Side-chain swaps in a minibinder modelled against a trypanosomatid yippee-like protein

The target is Protein yippee-like from Trypanosomatidae, possibly a single domain of it: MVRRLRTRLAAPSGGEGGFGCAFCGAHLCVTEDIVSDNFRGRHGKAFLVSRCENTYYGHQEEKQLMTGLHRVRDIFCSNCDQYVGWGYDFAVDEREMYKMQRFVLERQLIRVITHGQLRGALGYSIPEGSITFSLPVARSYTLE

The starting design is a 63-residue minibinder: QKKSLEEVIKEIDFDEYEKELKKYLKKNGLSYLGGRGSKKQRKKYYKLVREFSKKYIKKLKSQ

Backbone model:
């Protein structure tokens, strides 16, 4: 059994709202870091984000995507261990390299968090109007 | 002799790649990852990551 030490969580930066883990509310990203809303996760819509906090990596694996071979790692919430998406480690096709060092967050596994309600550790609250309603979608600069 | 893309991706030592990438970023004045910093700084960061990665793949293909 792997013993988990309680991890100090990063606080959000910036003045806009963002998304947190759907289960525990831990901060994961801010809306200004959303690169595209046209990605898909394992079971539905996803965001591509440029930065993601309070996550840790799973095992790296090779994936054959429609766009070619990639190396990815699942990411999990540091506070509650829930799977929340994956990160792109490597894309062999030059046209796909824009994904590298960026993350997919599955929209079913995250919730809207208003900036003033985010706190460290287990003090986070989950605001009303979570995943079931739209936030302003970040402009997609890559769309692929 | 060129290696296939599949052979190249299997040969990547992720720890070594990240170590070398961090050295490359530092050489170019960027010591950290992520979405922090100005829009211009983030654009530069991702550009450098792509440039390094293309060189890294090219190097592996030529071995």
């Amino acid at each position: 059994m792997v013993r988990r030490l309680r991890t100090r969580l990063a606080a959000p930066s910036g003045g806009e709202g963002g998304f947190g883990c759907a289960f525990c509310g831990a901060h994961l990203c801010v809306t200004e870091d959303i690169v595209s809303d046209n990605f898909r996760g394992r079971h539905g819509k996803a965001f591509l984000v440029s930065r993601c906090e309070n996550t840790y990596y799973g095992h790296q694996e090779e994936k054959q995507l429609m766009t070619g071979l990639h190396r990815v790692r699942d990411i999990f919430c540091s506070n509650c261990d829930q799977y929340v998406g994956w990160g792109y480690d490597f894309a062999v096709d030059e046209r796909e390299m824009y994904k590298m060092q960026r993350f997919v967050l599955e929209r079913q596994l995250i919730r809207v968090i208003t900036h003033g309600q985010l706190r460290g550790a287990l003090g986070y609250s989950i605001p009303e109007g979570s995943i079931t309603f739209s936030l302003p979608v970040a402009r997609s600069y890559t769309l692929e | 002799q060129k290696k296939s893309l599949e052979e190249v991706i299997k040969e990547i030592d992720f720890d070594e790649y990240e170590k070398e990438l961090k050295k490359y970023l530092k050489k170019n004045g960027l010591s950290y990852l992520g979405g922090r910093g100005s829009k211009k700084q983030r654009k530069k960061y991702y550009k450098l990551v792509r440039e390094f990665s293309k060189k890294y793949i090219k190097k592996l293909k030529s071995q």

The site is built largely from target strands and adjoining loops. The binder's first helix lies against target Glu62, Leu69, His70, Arg71 and Val92, and its third helix runs past target Ser50 and the stretch from Glu94 to Arg102. Target Phe90 sits between them. All structures and outcomes here come from computation, and none is measured. Each trial is compared with the template, meaning the best design up to that point.

Trial 1 changes binder leucine 21 to tyrosine, and the predicted effect is negative. Leu21, in the second helix, only grazes target Gln101. The variant cannot be placed reliably on the target, so the cause is unclear, although a bulky ring may be hard to fit here.

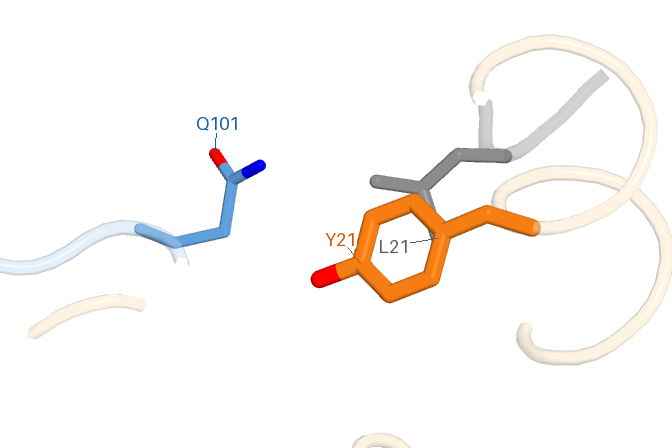
Leucine 21 to tyrosine beside target Gln101, with the old side chain gray, the new one orange and target residues blue, as in all close-ups. These views use one predicted model apiece and draw its polar contacts as dashes; a bond that most other predictions lack is treated as absent in the text.

In trial 2, binder isoleucine 9 to leucine leaves the modelled interaction about as strong as before. Ile9 projects from the first helix toward target Glu62, Leu69, His70, Arg71 and Val92. Leucine has the same size and hydrophobic character, which may explain the tie, but its contacts are uncertain. The template keeps isoleucine.

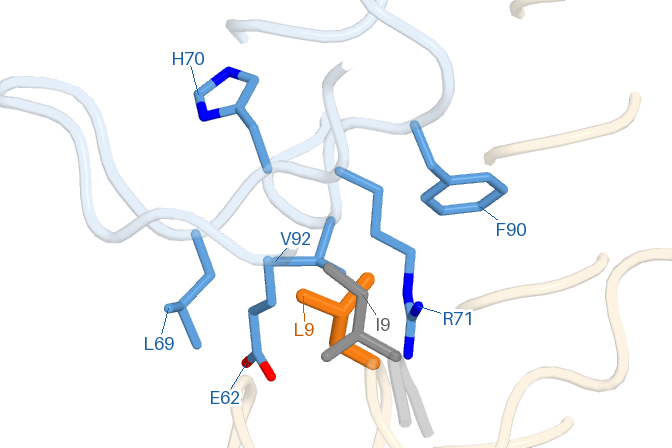
Isoleucine 9 to leucine among target Glu62, Leu69, His70, Arg71, Phe90 and Val92.

Trial 3 takes binder isoleucine 12 to aspartate, and the modelled interaction gets weaker. Ile12, in the loop after the first helix, rests on target Phe90. No dependable arrangement emerges for the variant, but a charged carboxylate would plausibly be a poor cover for an aromatic ring.

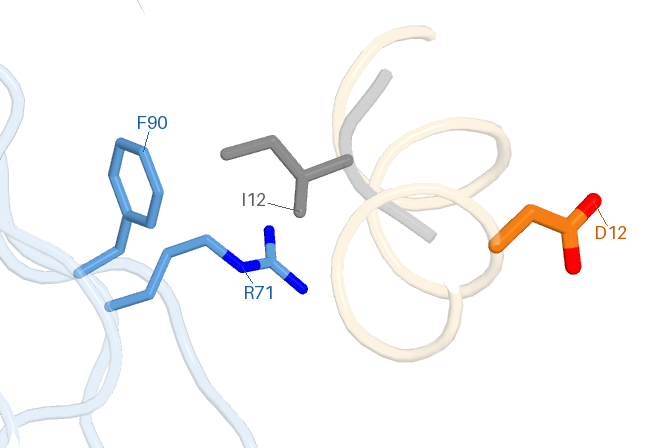
Isoleucine 12 to aspartate near target Arg71 and Phe90, with the variant overlaid on the earlier design's pose.

Trial 4, binder tyrosine 46 to asparagine, has a negative predicted effect. From the third helix, Tyr46 hydrogen-bonds to the backbone of target Ser50 and lies against Ser50, Gln101 and Arg102. Asparagine may be too short to span this gap, though the variant's position is uncertain.

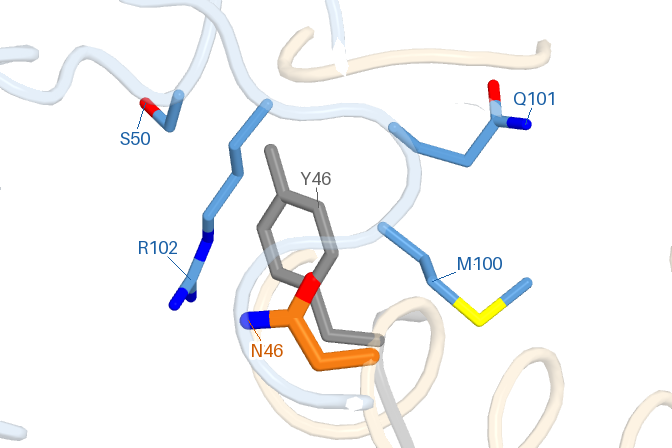
Tyrosine 46 to asparagine, superimposed on the earlier design's pose, with target Ser50, Met100, Gln101 and Arg102.

With binder arginine 50 to valine in trial 5, the modelled interaction gets stronger. Arg50, in the third helix, touches target Met97 and Tyr98 without forming a salt bridge. Valine keeps only Met97, and a compact nonpolar group may suit that methionine better than a long, charged one. Binder Lys10 also meets target Glu62, and binder Arg42 gains a salt bridge to target Glu32. Val50 enters the template.

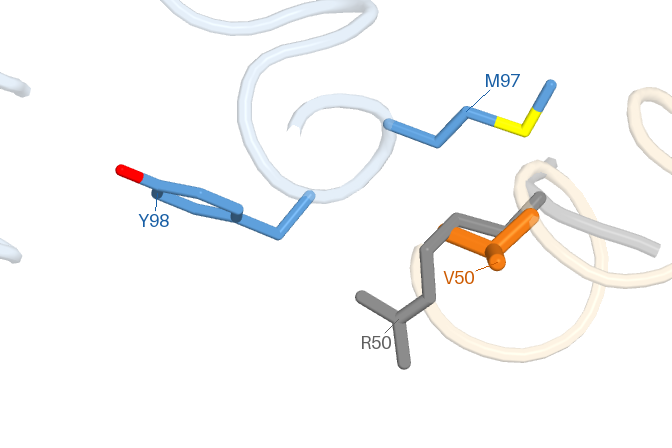
Arginine 50 to valine beside target Met97 and Tyr98.

Trial 6 changes binder arginine 42 to histidine, and the predicted effect is negative. Shorter and mostly uncharged, histidine is unlikely to preserve the salt bridge from the third helix to target Glu32. That explanation is tentative, because the variant has no well-defined placement.

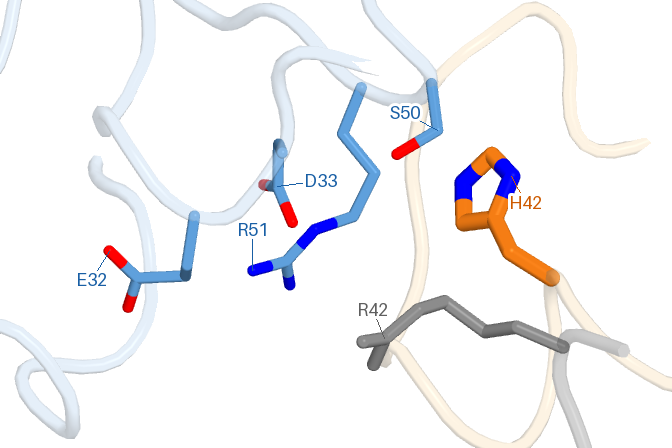
Arginine 42 to histidine with target Glu32, Asp33, Ser50 and Arg51.

In trial 7, binder tyrosine 46 to glycine makes the modelled interaction weaker. The hydrogen bond to target Ser50 disappears, and glycine holds no lasting contact with the target. It may also loosen the helix. New contacts from binder Phe14 to target Arg73 and from binder Lys54 to target Glu94 apparently do not compensate.

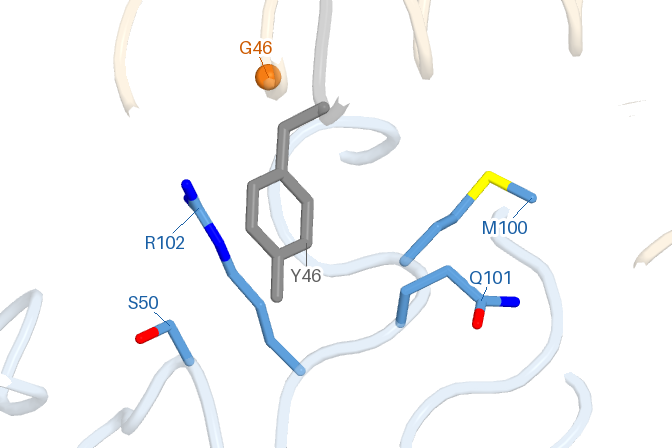
Tyrosine 46 to glycine near target Ser50, Met100, Gln101 and Arg102.

Trial 8 swaps binder leucine 5 to asparagine, with a positive predicted effect. Both side chains touch target Val92 from the first helix, so the local contacts do not explain the gain. Farther away, binder Tyr32 and Arg36 meet target Gln101 and Arg51, respectively, while binder Tyr46 and Val49 leave Gln101. The salt bridge to target Glu32 is also lost, suggesting that it is dispensable. Asn5 is carried forward.

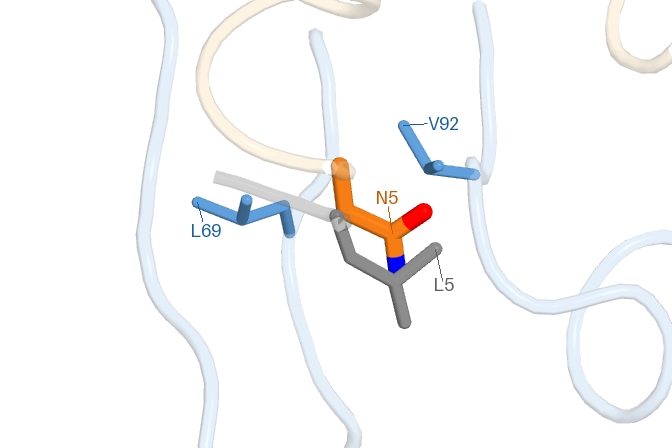
Leucine 5 to asparagine beside target Leu69 and Val92.

Trial 9 combines binder tyrosine 17 to methionine, tyrosine 46 to phenylalanine and tyrosine 56 to glutamate, and the modelled interaction gets much weaker. Met17, in the second helix, keeps target Phe90 but loses Met100. Phe46 stays against target Ser50 and Arg102 and adds Gln101, but lacks the hydroxyl for the backbone hydrogen bond. Glu56, in the third helix, gives up tyrosine's contact with target Phe90, from which binder Ser53 also withdraws. Reduced cover of Phe90 may contribute, but this trial cannot separate the swaps.

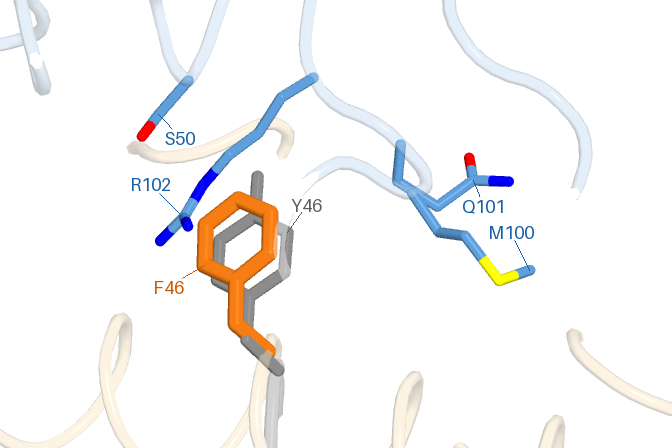
Tyrosine 46 to phenylalanine with target Ser50, Met100, Gln101 and Arg102.

Trial 10 changes only binder tyrosine 17 to serine, and the predicted effect is strongly negative. Serine still touches target Phe90 but misses Met100, as methionine does. Binder Ser53 again leaves Phe90, and binder Tyr32 leaves target Gln101. The tyrosine ring probably fills space and supports its neighbours in a way that a small polar group cannot.

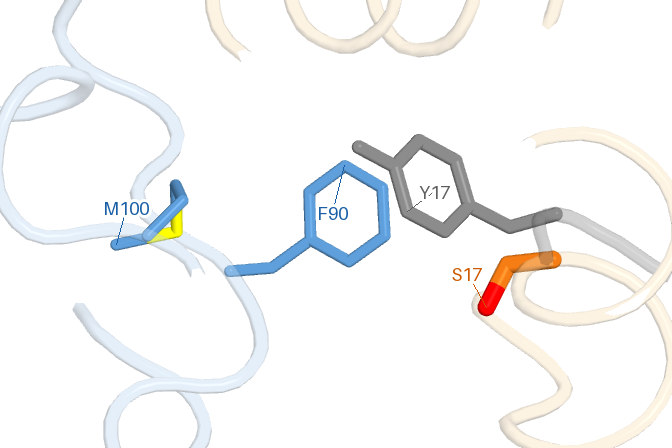
Tyrosine 17 to serine beside target Phe90 and Met100.

For trial 11, binder tyrosine 56 to histidine, the modelled interaction gets weaker. Like glutamate, histidine fails to maintain contact with target Phe90, and gains by binder Val49 at target Met100 and Gln101 do not rescue the variant. The larger, less polar tyrosine ring seems the better neighbour for Phe90.

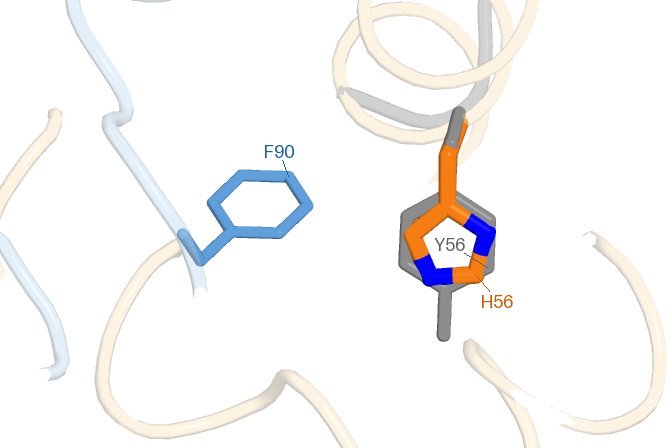
Tyrosine 56 to histidine next to target Phe90.

Trial 12 takes binder tyrosine 46 to leucine, and the predicted effect is negative. Leucine touches target Met100, Gln101 and Arg102, but its side chain cannot replace the hydrogen bond to Ser50. Binder Ile9 and Ile12 also lose their backbone hydrogen bonds with target Arg71. Nonpolar bulk alone appears insufficient at position 46.

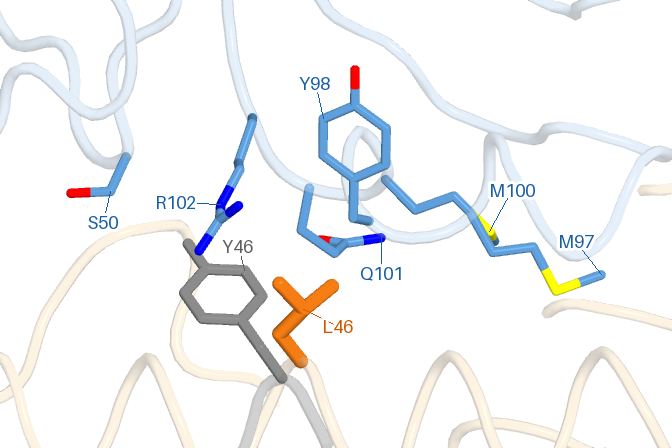
Tyrosine 46 to leucine among target Ser50, Met97, Tyr98, Met100, Gln101 and Arg102.

In trial 13, binder isoleucine 9 to phenylalanine makes the modelled interaction stronger. The ring keeps target Glu62, Leu69, His70, Arg71 and Val92 and extends to Phe90. Since leucine makes little difference, the greater size and flat face of phenylalanine probably fill this patch better. Binder Tyr46 and Val49 also regain target Gln101, although the backbone hydrogen bonds with target Arg71 are lost. Phe9 joins the template.

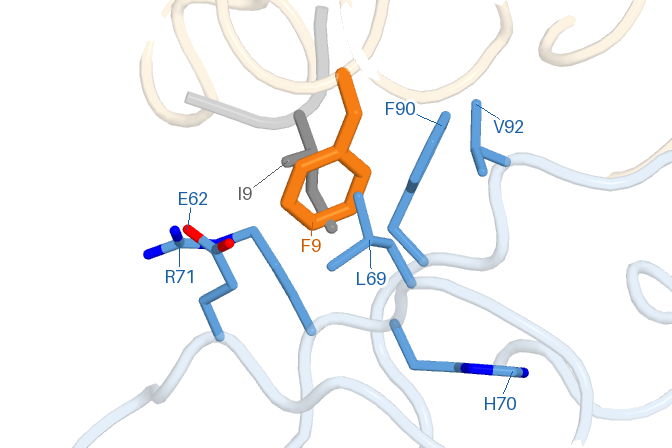
Isoleucine 9 to phenylalanine with target Glu62, Leu69, His70, Arg71, Phe90 and Val92.

Trial 14 changes binder tyrosine 46 to glutamine, and the predicted effect is positive. Glutamine gives up target Ser50 and Arg102, stays against Gln101, and hydrogen-bonds to the backbone of Tyr98 and Met100. Binder Lys54 also forms a salt bridge with target Glu94. The position seems to need both reach and a polar tip: asparagine is shorter, glycine has no side chain, and leucine and phenylalanine lack the polar group. Those variants, however, come from earlier templates. Gln46 is retained.

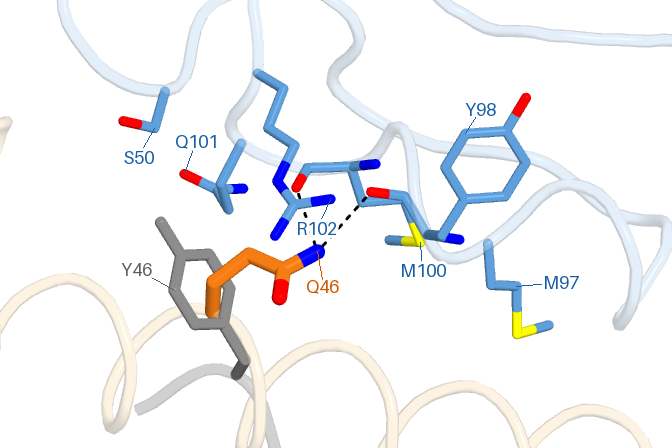
Tyrosine 46 to glutamine among target Ser50, Met97, Tyr98, Met100, Gln101 and Arg102.

Binder valine 49 to threonine, in trial 15, has an essentially neutral predicted effect. Threonine keeps this third-helix position against target Gln101 and adds Met100. The two side chains are similar in shape, and the hydroxyl finds no evident partner on the target. Valine stays.

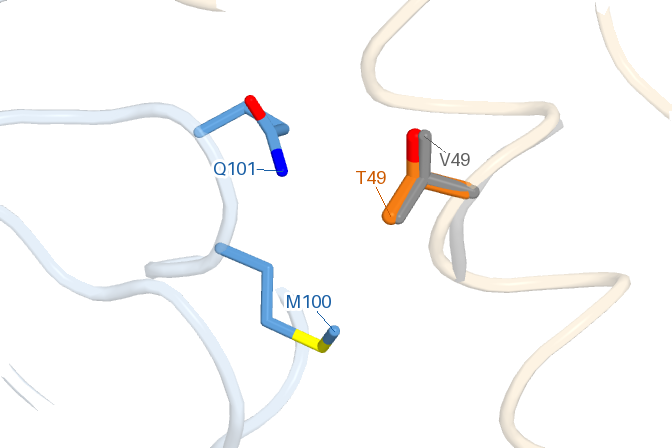
Valine 49 to threonine beside target Met100 and Gln101.

Trial 16 swaps binder glutamine 46 to serine, and the modelled interaction gets weaker. The hydrogen bonds to the backbone of target Tyr98 and Met100 vanish, leaving only a glancing contact with Gln101. Serine is polar but short, which supports the inference that reach matters here.

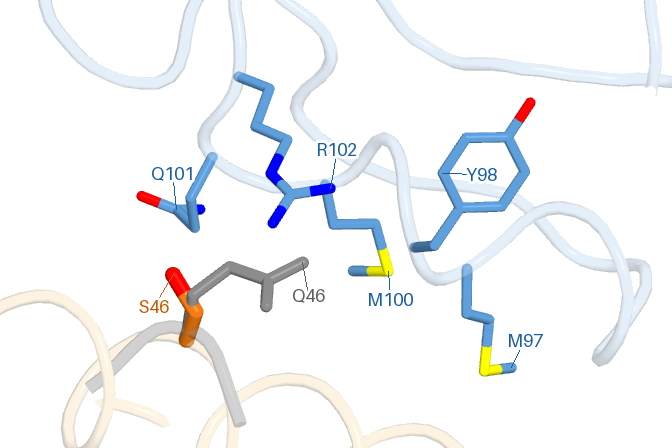
Glutamine 46 to serine with target Met97, Tyr98, Met100, Gln101 and Arg102.

Trial 17 combines binder arginine 42 to glutamine, tyrosine 45 to valine and isoleucine 57 to valine, with a positive predicted effect. In the template, Arg42 forms a salt bridge with target Asp33 but sits close to the like charge of target Arg51. Neutral Gln42 trades both for a hydrogen bond to the backbone of target Gln101, while still touching Arg51. Val45 only brushes Gln101, where tyrosine makes fuller contact, and Val57 keeps target Phe90, Val92 and Met97. Binder Tyr32 now reaches Gln101 and hydrogen-bonds to target Arg73, and binder Val8 meets Val92. Relieved repulsion and room for Tyr32 are both plausible contributions, but no single swap can be credited. All three pass into the template.

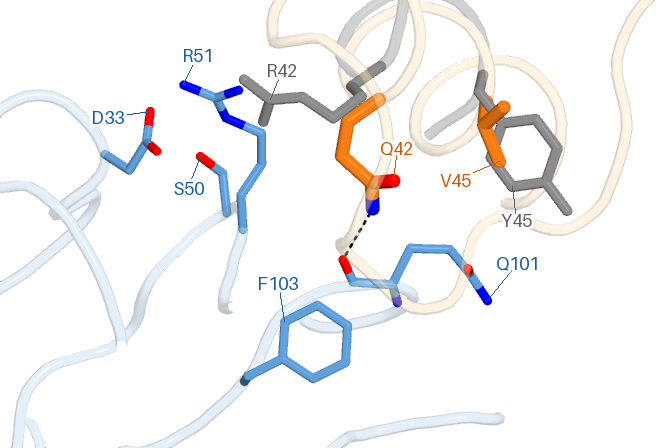
Arginine 42 to glutamine and tyrosine 45 to valine near target Asp33, Ser50, Arg51, Gln101 and Phe103.

In trial 18, binder lysine 58 to asparagine leaves the modelled interaction little changed. Lys58, late in the third helix, has no persistent target partner, and asparagine merely skims target Glu94. The position appears peripheral, and lysine stays.

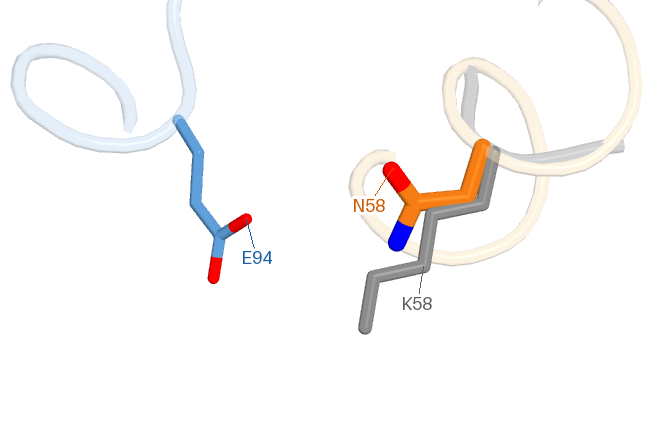
Lysine 58 to asparagine near target Glu94.

Trial 19 changes binder glutamine 42 to serine, and the predicted effect is roughly neutral. Serine still touches target Arg51 and hydrogen-bonds to the backbone of target Ser50 instead of Gln101. One backbone partner seems to substitute for the other. The template keeps glutamine.

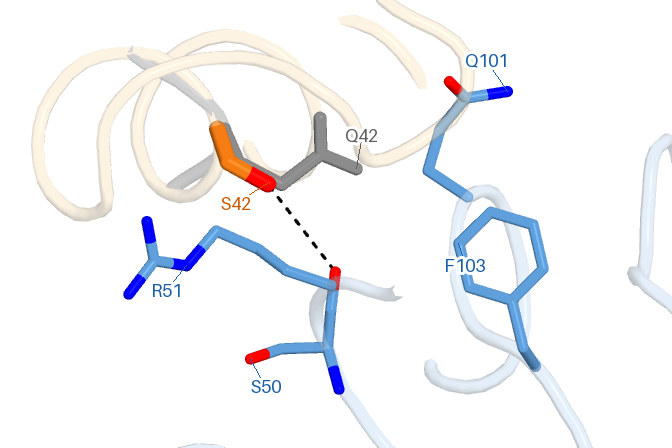
Glutamine 42 to serine with target Ser50, Arg51, Gln101 and Phe103.

The best design overall comes from trial 17 and carries Asn5, Phe9, Gln42, Val45, Gln46, Val50 and Val57. Its interface is modelled with confidence, and its predicted interaction is much stronger than that of the starting design. Its sequence is: QKKSNEEVFKEIDFDEYEKELKKYLKKNGLSYLGGRGSKKQQKKVQKLVVEFSKKYVKKLKSQ

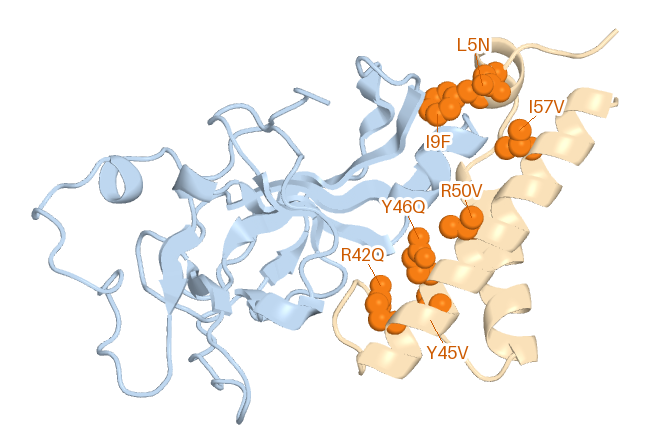
The whole final complex, with the target pale blue, the binder pale orange and side chains that differ from the start shown as orange spheres.

The predictions favor a binder that covers the hydrophobic surface around target Phe90, Val92 and Met97. This means a large aromatic side chain at binder position 9, tyrosine at 17, a nonpolar residue at 12, and compact nonpolar residues at 50 and 57. Tyrosine is also preferred at binder position 56, although it is not among the final design's contacts.

Beside that surface, the predictions favor hydrogen bonds to the target backbone. Binder position 46 needs a long side chain with a polar tip, and glutamine, reaching target Tyr98 and Met100, does best. At binder position 42, next to target Arg51, neutral glutamine and serine serve about equally. The final model adds further polar links from binder Tyr32 to target Arg73 and Asp89 and from binder Lys54 to target Glu94, though neither binder position is varied. Binder positions 49 and 58 tolerate the swaps tried, and asparagine is favored at 5 for unclear reasons. The choices to avoid are aspartate at binder position 12, serine at 17, tyrosine at 21, histidine at 42 or 56, and short or purely nonpolar side chains at 46.